Interface edits in a minibinder against ribosomal protein uS8

The target is bacterial uS8, an RNA-binding protein of the small ribosomal subunit. Its site consists of a β-sheet surface and edge, with neighboring loops and part of a helix, and presents both hydrophobic and charged side chains.

Target sequence: MAMTDTIADMLTRIRNASKAQLPVVDIPASNLKREIARVLQEKGFIKKFVVVDDGKQGVLKILLRYTKGASAIQGIQRVSTPGLRHYVDVAKLPRVRNGLGYAIISTSKGVMTDHEAREQKVGGEVLAKVW

Starting sequence of the 83-residue minibinder: LREMIRRLRRMLRRTQRELRGFLPPQEETEEELNRPATFGNTRIEIYADGEPGLATNRQLREFLREVREAYDERIRRLEEAMQ

Predicted starting complex, target first:
Amino acid sequence: MAMTDTIADMLTRIRNASKAQLPVVDIPASNLKREIARVLQEKGFIKKFVVVDDGKQGVLKILLRYTKGASAIQGIQRVSTPGLRHYVDVAKLPRVRNGLGYAIISTSKGVMTDHEAREQKVGGEVLAKVW
Amino acid sequence: LREMIRRLRRMLRRTQRELRGFLPPQEETEEELNRPATFGNTRIEIYADGEPGLATNRQLREFLREVREAYDERIRRLEEAMQ
């Protein structure tokens, strides 16, 4: 089966690794996945990540974050998919868990959270939600 | 629980094997620690201090240490649960 939503694959690998309490998850790399990982790291959902660039696709290795055995990621959900894109303007930027979580937005100014998108007054494609 | 511990140890060894080749075999000087960690044409990128960039030997050693600590902690918790 050809993978048509590689972002959904990334989020599923992260979710599965978190549920299994695994320290590291490997994900085929891409620029968009690197930006998602950056946002996750900045907001404390993962501890660190590296990209092993072998001249081909590369591998994104994520060191997951756990506090007292509990994953820092309580939930992570795909929103916009190739089959049904989900674009919003600034006025319709989502809120996740009343501001306690984040939506990850692809904007003309880069990949950022709904909080940052509001500050920069840009809308975009809602890639995922994390809490 | 014993099977999961064996799996975790295999996963740790695989990650160490995959990344250790990028590091010099000996302790580095301050200059060497600040050099990019490379092996042949393969590079490691890291996101640190708000910027992406090539991982230095220092950063890769720290990443590997943190990975090992995370695996050791998970294994320790499983061993405690078996008691």

All structures and binding effects described here are computed, and none is measured. Each mutant is made from and compared with the reference, the best design so far, which is initially the starting sequence. Target residues are labeled as such, and all other residues and all edits belong to the binder.

In this binder, E62S does not appreciably alter predicted binding. E62, in helix 3, forms a salt bridge with target K48, which the short serine hardly reaches. Nearby E66 gains a salt bridge with target K47, so the lost pair may be either dispensable or compensated. The edit is not kept.

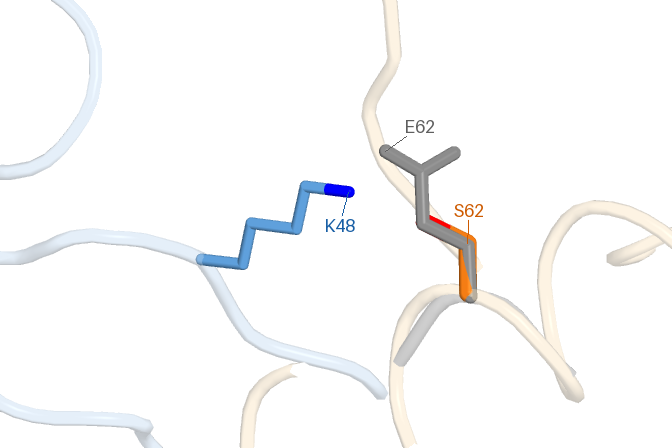
E62S beside target K48, with the old side chain in gray, the new one in orange and the target in blue. Dashes in these pictures mark polar contacts in a single prediction; the text follows the consensus of the predictions, so the two can differ.

On this prediction, R74E would make binding about the same. R74, further along helix 3, lies against target Q21 and hydrogen bonds to its backbone, whereas glutamate only grazes that residue. These contacts appear to contribute little, and the reference is unchanged.

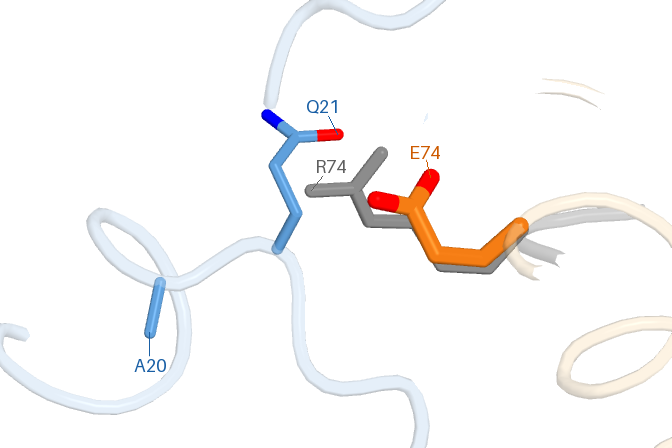
R74E with target A20 and Q21.

Predicted binding after R43Q is weaker. The loop residue R43 shares a backbone hydrogen bond with target D53, which is lost with glutamine, although I44 gains contact with target V52. Any effect of the side chain on this bond must be indirect, perhaps through a shift of the loop. The reference retains arginine.

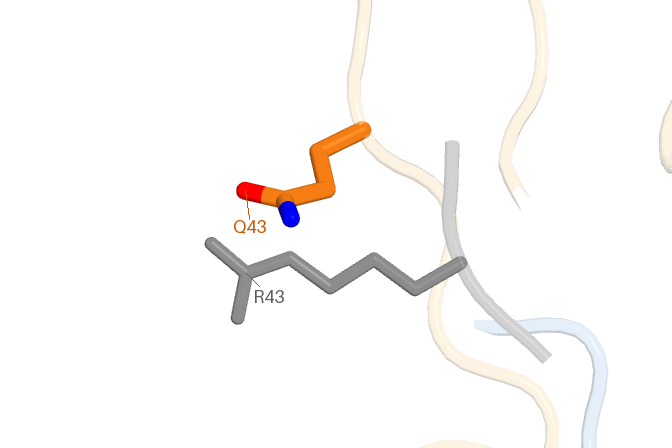
R43Q, with the old binder overlaid on the new pose and no target residue close enough to be drawn.

In terms of predicted binding, E18W+F22V+R43H+Y47H makes the binder far inferior to the reference. In helix 1, W18 trades a salt bridge with target K61 for packing against target V52 and K61, and V22 loses a marginal contact with target V52. H43 preserves the backbone bond to target D53. In strand 1, Y47 rests against target R38, E42 and F49 and hydrogen bonds to target Q41 and E42, whereas the smaller histidine engages only target F49. That loss is a plausible cause, but no edit is isolated, and all are discarded.

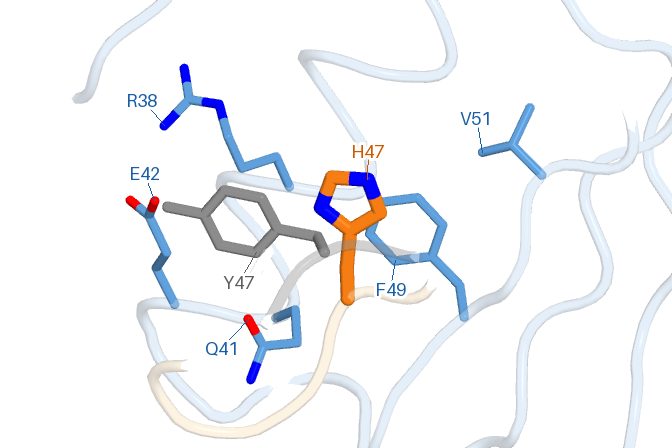
Y47H with target R38, Q41, E42, F49 and V51.

In this binder, L8Y+E45D+A70V+Y71R greatly reduces predicted binding. Y8 in helix 1 adds hydrogen bonds to the backbone of target A20 and Q21, and V70 in helix 3 adds contact with target Y66. However, the shorter D45 in strand 1 loses the salt bridge with target R34, and R71 gives up the aromatic packing against target P23 and V24. Either loss, or the added bulk, could be responsible. The set is not kept.

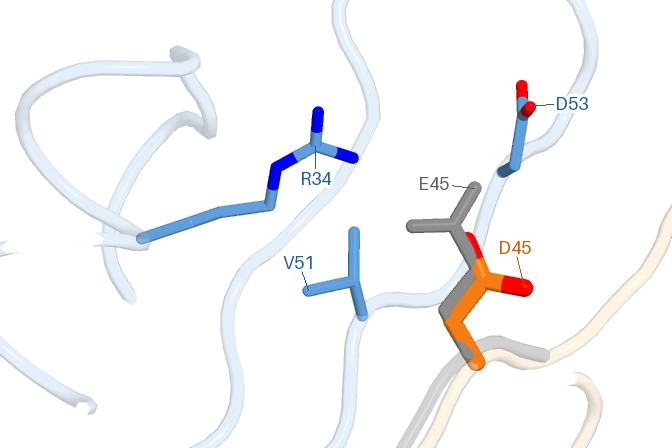
E45D with target R34, V51 and D53.

On this prediction, P52I would make binding stronger. P52, in strand 2, has no stable contact with the target, while isoleucine packs against target R34 and F49. Elsewhere, I44 reaches target V52 and F63 reaches target F49, although the salt bridge from E62 to target K48 is lost. A branched hydrophobic residue suits a strand and probably helps by covering the aromatic ring and the aliphatic part of the arginine. This mutant becomes the reference.

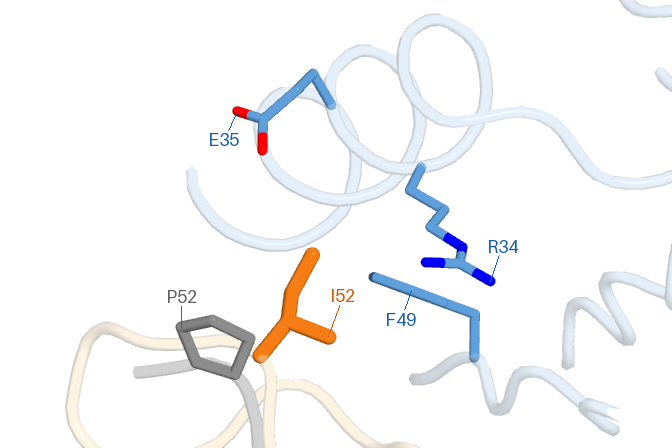
P52I with target R34, E35 and F49.

Computed binding after R43Q, now alongside I52, is about the same. Glutamine gives up the salt bridge that R43 makes with target D53 in this reference, but this time the backbone hydrogen bond survives. Comparison with the earlier R43Q mutant suggests that the backbone bond matters more than the charge. The reference is unchanged.

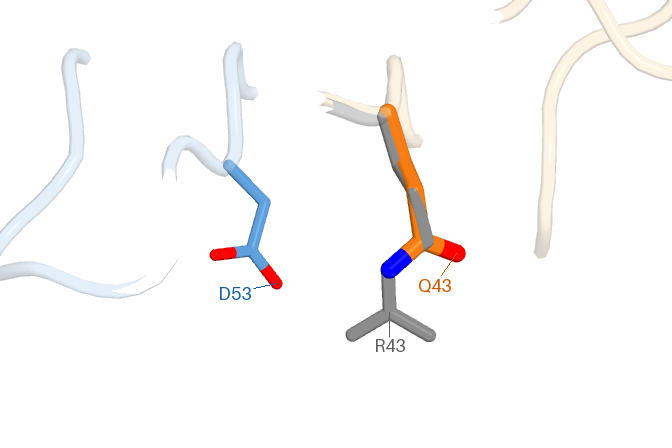
R43Q with target D53.

In terms of modelled binding, E18Q leaves the binder on par with the reference. E18 forms a salt bridge with target K61 but also sits near the negative target D26. Glutamine hydrogen bonds to the same lysine, so weaker attraction may be offset by relief of repulsion. The edit is not adopted.

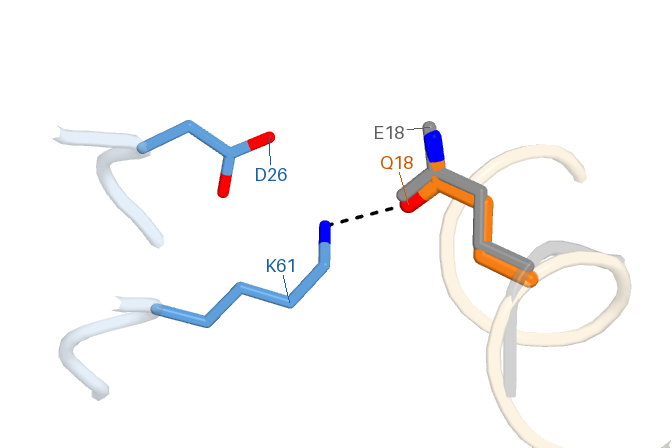
E18Q with target D26 and K61.

In this binder, T42V+E45Y+E66D+R68E has little effect on predicted binding. V42 maintains the loop contact with target D54, D66 retains the salt bridge with target K48, and position 68 stays off the interface. Y45 loses the salt bridge with target R34 but keeps the backbone bond to target V51, and it replaces a like-charge approach to target D53 with packing. That salt bridge thus seems replaceable in this combination. None of the edits is carried forward.

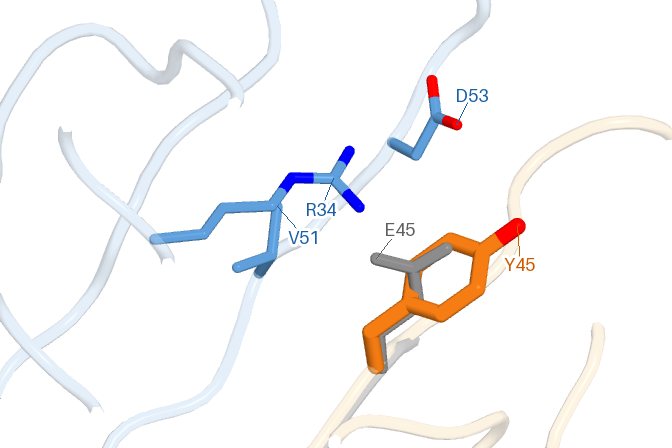
E45Y with target R34, V51 and D53.

On this prediction, L8W would make binding much weaker. L8 only brushes target L22 and P23, while tryptophan packs against target Q21 and L22. The contacts do not explain the drop. Since L8Y also belongs to a much poorer mutant, a large aromatic residue may be hard to accommodate here. Leucine stays.

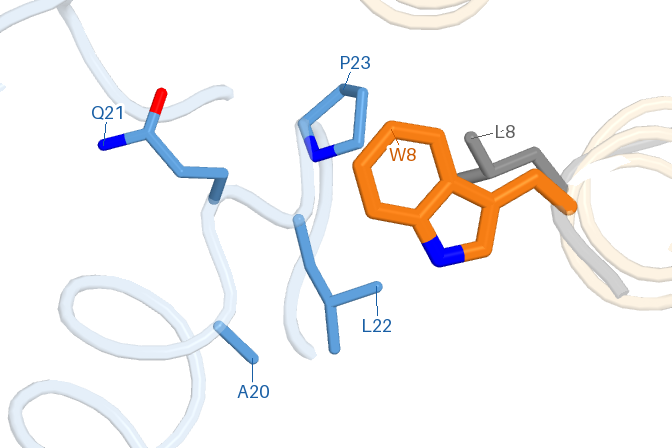
L8W with target A20, Q21, L22 and P23.

Predicted binding after F39R+T42Y+R43Q+D49G is stronger. All these edits lie in loops. T42 contacts only target D54, whereas tyrosine extends across target D53, D54 and G55. Q43 keeps the backbone bond to target D53 without the salt bridge, and positions 39 and 49 make no lasting contact before or after. In addition, F22 now packs against target V52, and E45 no longer sits close to target D53. The broad tyrosine ring is a likely contributor, although its effect is not isolated. The whole set enters the reference.

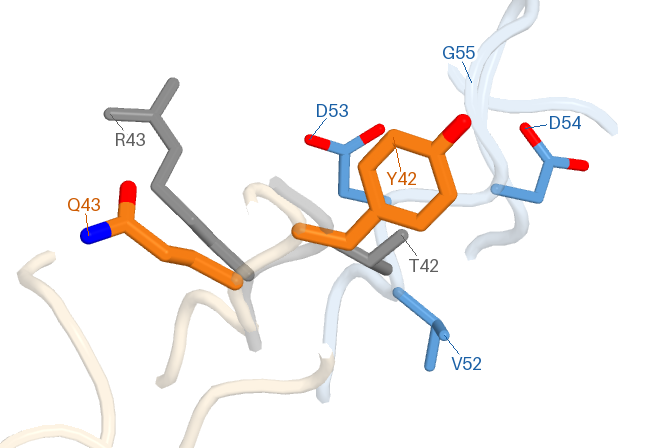
T42Y and R43Q with target V52, D53, D54 and G55.

In terms of computed binding, F22Q makes the binder inferior to the reference. Phenylalanine covers target V52, while the polar glutamine finds no stable partner. Y42 gains contact with that valine but loses target G55. A hydrophobic contact from position 22 therefore appears useful, and F22 is retained.

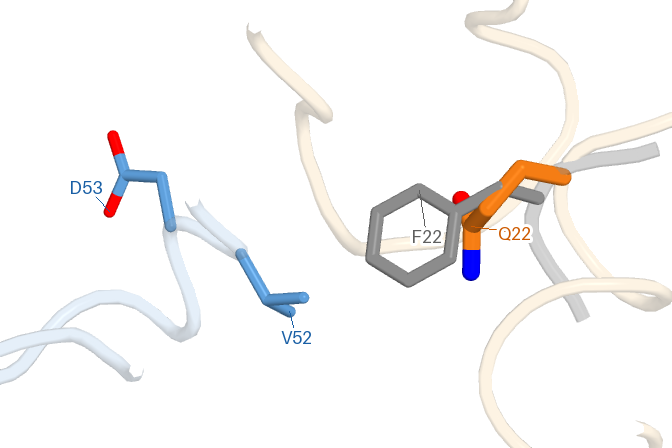
F22Q with target V52 and D53.

In this binder, I44K sharply reduces predicted binding. I44, in strand 1, sits against target V50 and V52, and lysine holds neither. The backbone bond from Q43 to target D53 also disappears, as do the contacts of Y42 with target G55 and I52 with target F49. A charge facing this hydrophobic patch probably disturbs the surrounding strand pairing. The edit is discarded.

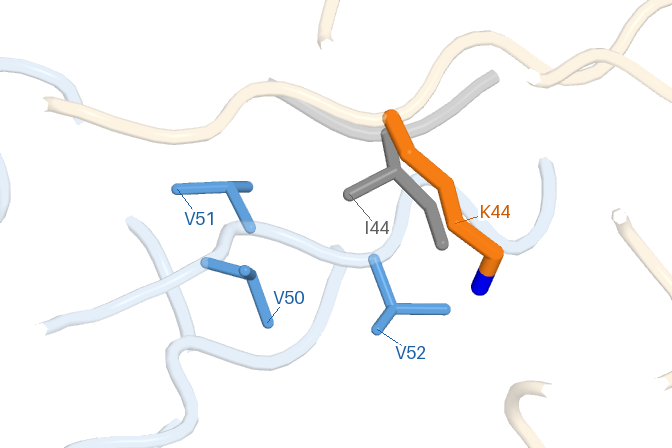
I44K with target V50, V51 and V52.

On this prediction, M11F would leave binding essentially no different. M11, in helix 1, rests on target L22, and the more rigid phenylalanine makes only a glancing contact. Close packing here seems to matter little, and methionine stays.

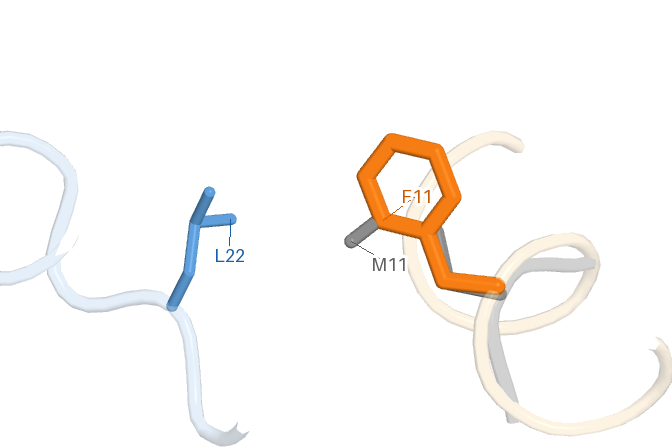
M11F with target L22.

Modelled binding after R74A is about the same. Alanine loses the hydrogen bond and close packing with target Q21, while R77 gains contact with target G69. Together with R74E, this suggests that the arginine is dispensable. The reference is unchanged.

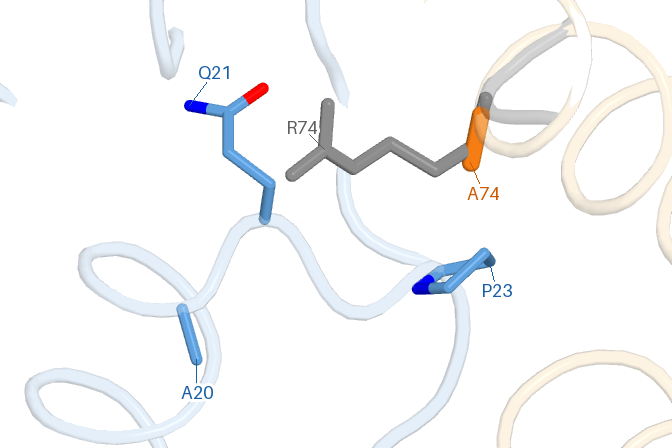
R74A with target A20, Q21 and P23.

In terms of predicted binding, I44W+F63Y+E66I+V67F makes the binder far inferior to the reference. W44 keeps target V52 but loses target V50. In helix 3, Y63 keeps target K48 and V50 but loses target F49 and L63, and I66 cannot form the salt bridge with target K48. F67 extends beyond target V24 to target V50 and L63. Several larger side chains may crowd this hydrophobic surface, though their effects cannot be separated from that of the lost charge. The set is not kept.

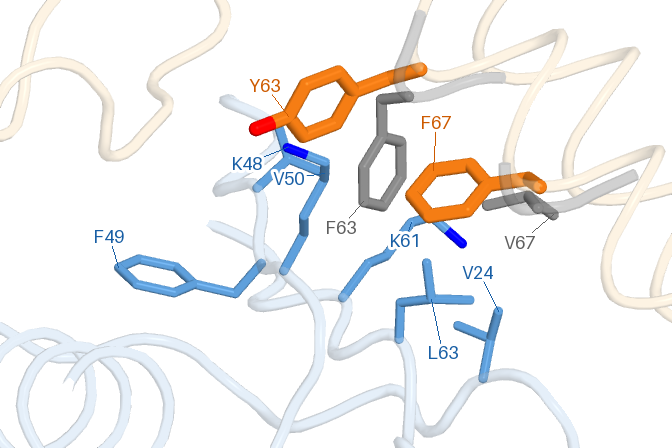
F63Y and V67F with target V24, K48, F49, V50, K61 and L63.

In this binder, Q43T does not noticeably alter computed binding. Threonine makes the same backbone hydrogen bond to target D53 as glutamine, consistent with a position that works mainly through its main chain. Q43 stays.

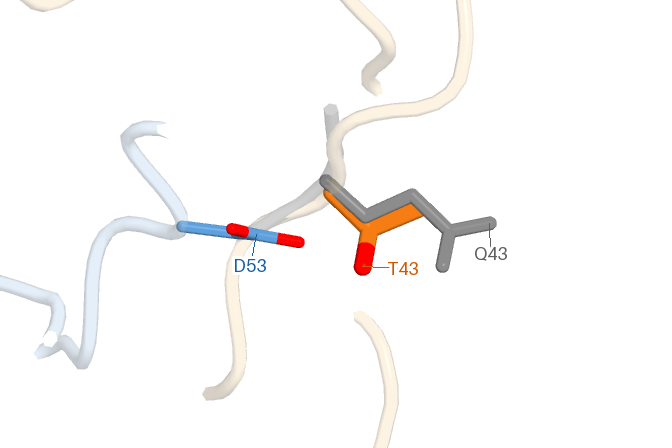
Q43T with target D53.

On this prediction, L19E+E45Q+R74Q+R77S would make binding weaker. E19 in helix 1 reaches target K61 but puts a charged residue against target V52 in place of leucine. Q45 exchanges the salt bridge with target R34 for a hydrogen bond, Q74 largely withdraws from target Q21, and S77 loses faint contacts with target K68 and G69. F63 also loses target F49 and L63. Because positions 45 and 74 tolerate other changes, L19E is a reasonable but unproven suspect. The edits are discarded.

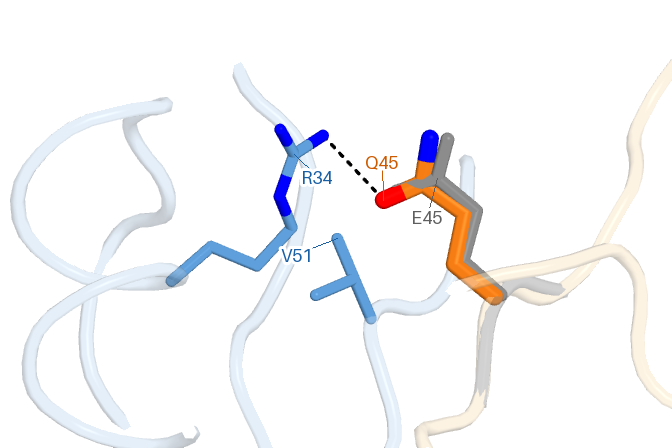
E45Q with target R34 and V51.

Predicted binding after Y42P is weaker. Proline touches target D53 but no longer covers target D54 and G55, and Y47 loses its packing against target Q41. This supports a role for the tyrosine ring, although proline may also restrict the loop backbone. Y42 is retained.

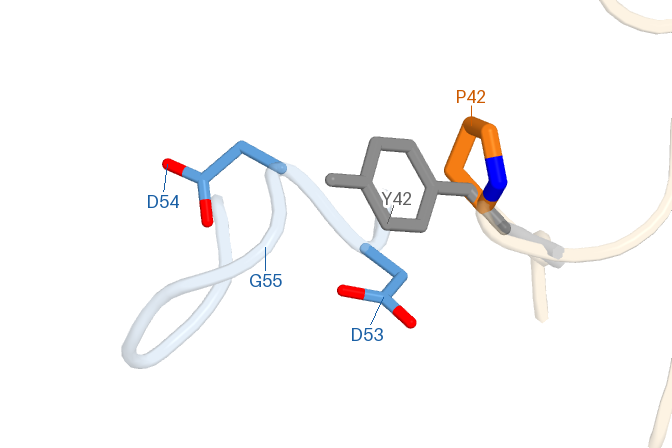
Y42P with target D53, D54 and G55.

The best design overall carries F39R+T42Y+R43Q+D49G+P52I. It is predicted to bind far better than the starting design, and its interface is modelled with confidence.

Final sequence: LREMIRRLRRMLRRTQRELRGFLPPQEETEEELNRPATRGNYQIEIYAGGEIGLATNRQLREFLREVREAYDERIRRLEEAMQ

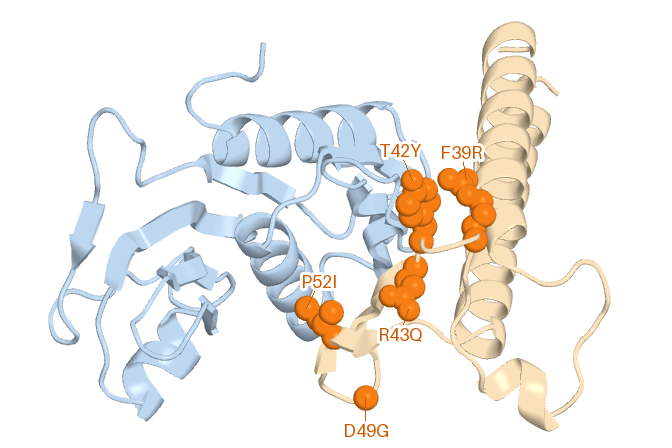
The final complex, with the target in pale blue, the binder in pale orange and side chains that differ from the start as orange spheres.

The predictions favor a binder that pairs its backbone with the target's strand edge, from position 43 to target D53 and from position 45 to target V51. Both positions accept some side-chain variation when this pairing holds. Beside it, target V50 and V52 appear to need well-fitted hydrophobic partners, most clearly I44 and F22, accompanied by L19, I46 and F63. The predictions also favor a branched hydrophobic residue at 52 against target R34 and F49, and a broad ring at 42 over target D53 to G55. Y47 and Y71 seem worth preserving, though the evidence comes only from combined edits.

The charged residues at 18, 62 and 74 can each be replaced at little predicted cost, as can M11. The changes to avoid are lysine at 44, a polar replacement for F22, proline at 42 and a bulky aromatic residue at 8, and, less certainly, a charge at 19 or simultaneous enlargement of positions 44, 63 and 67.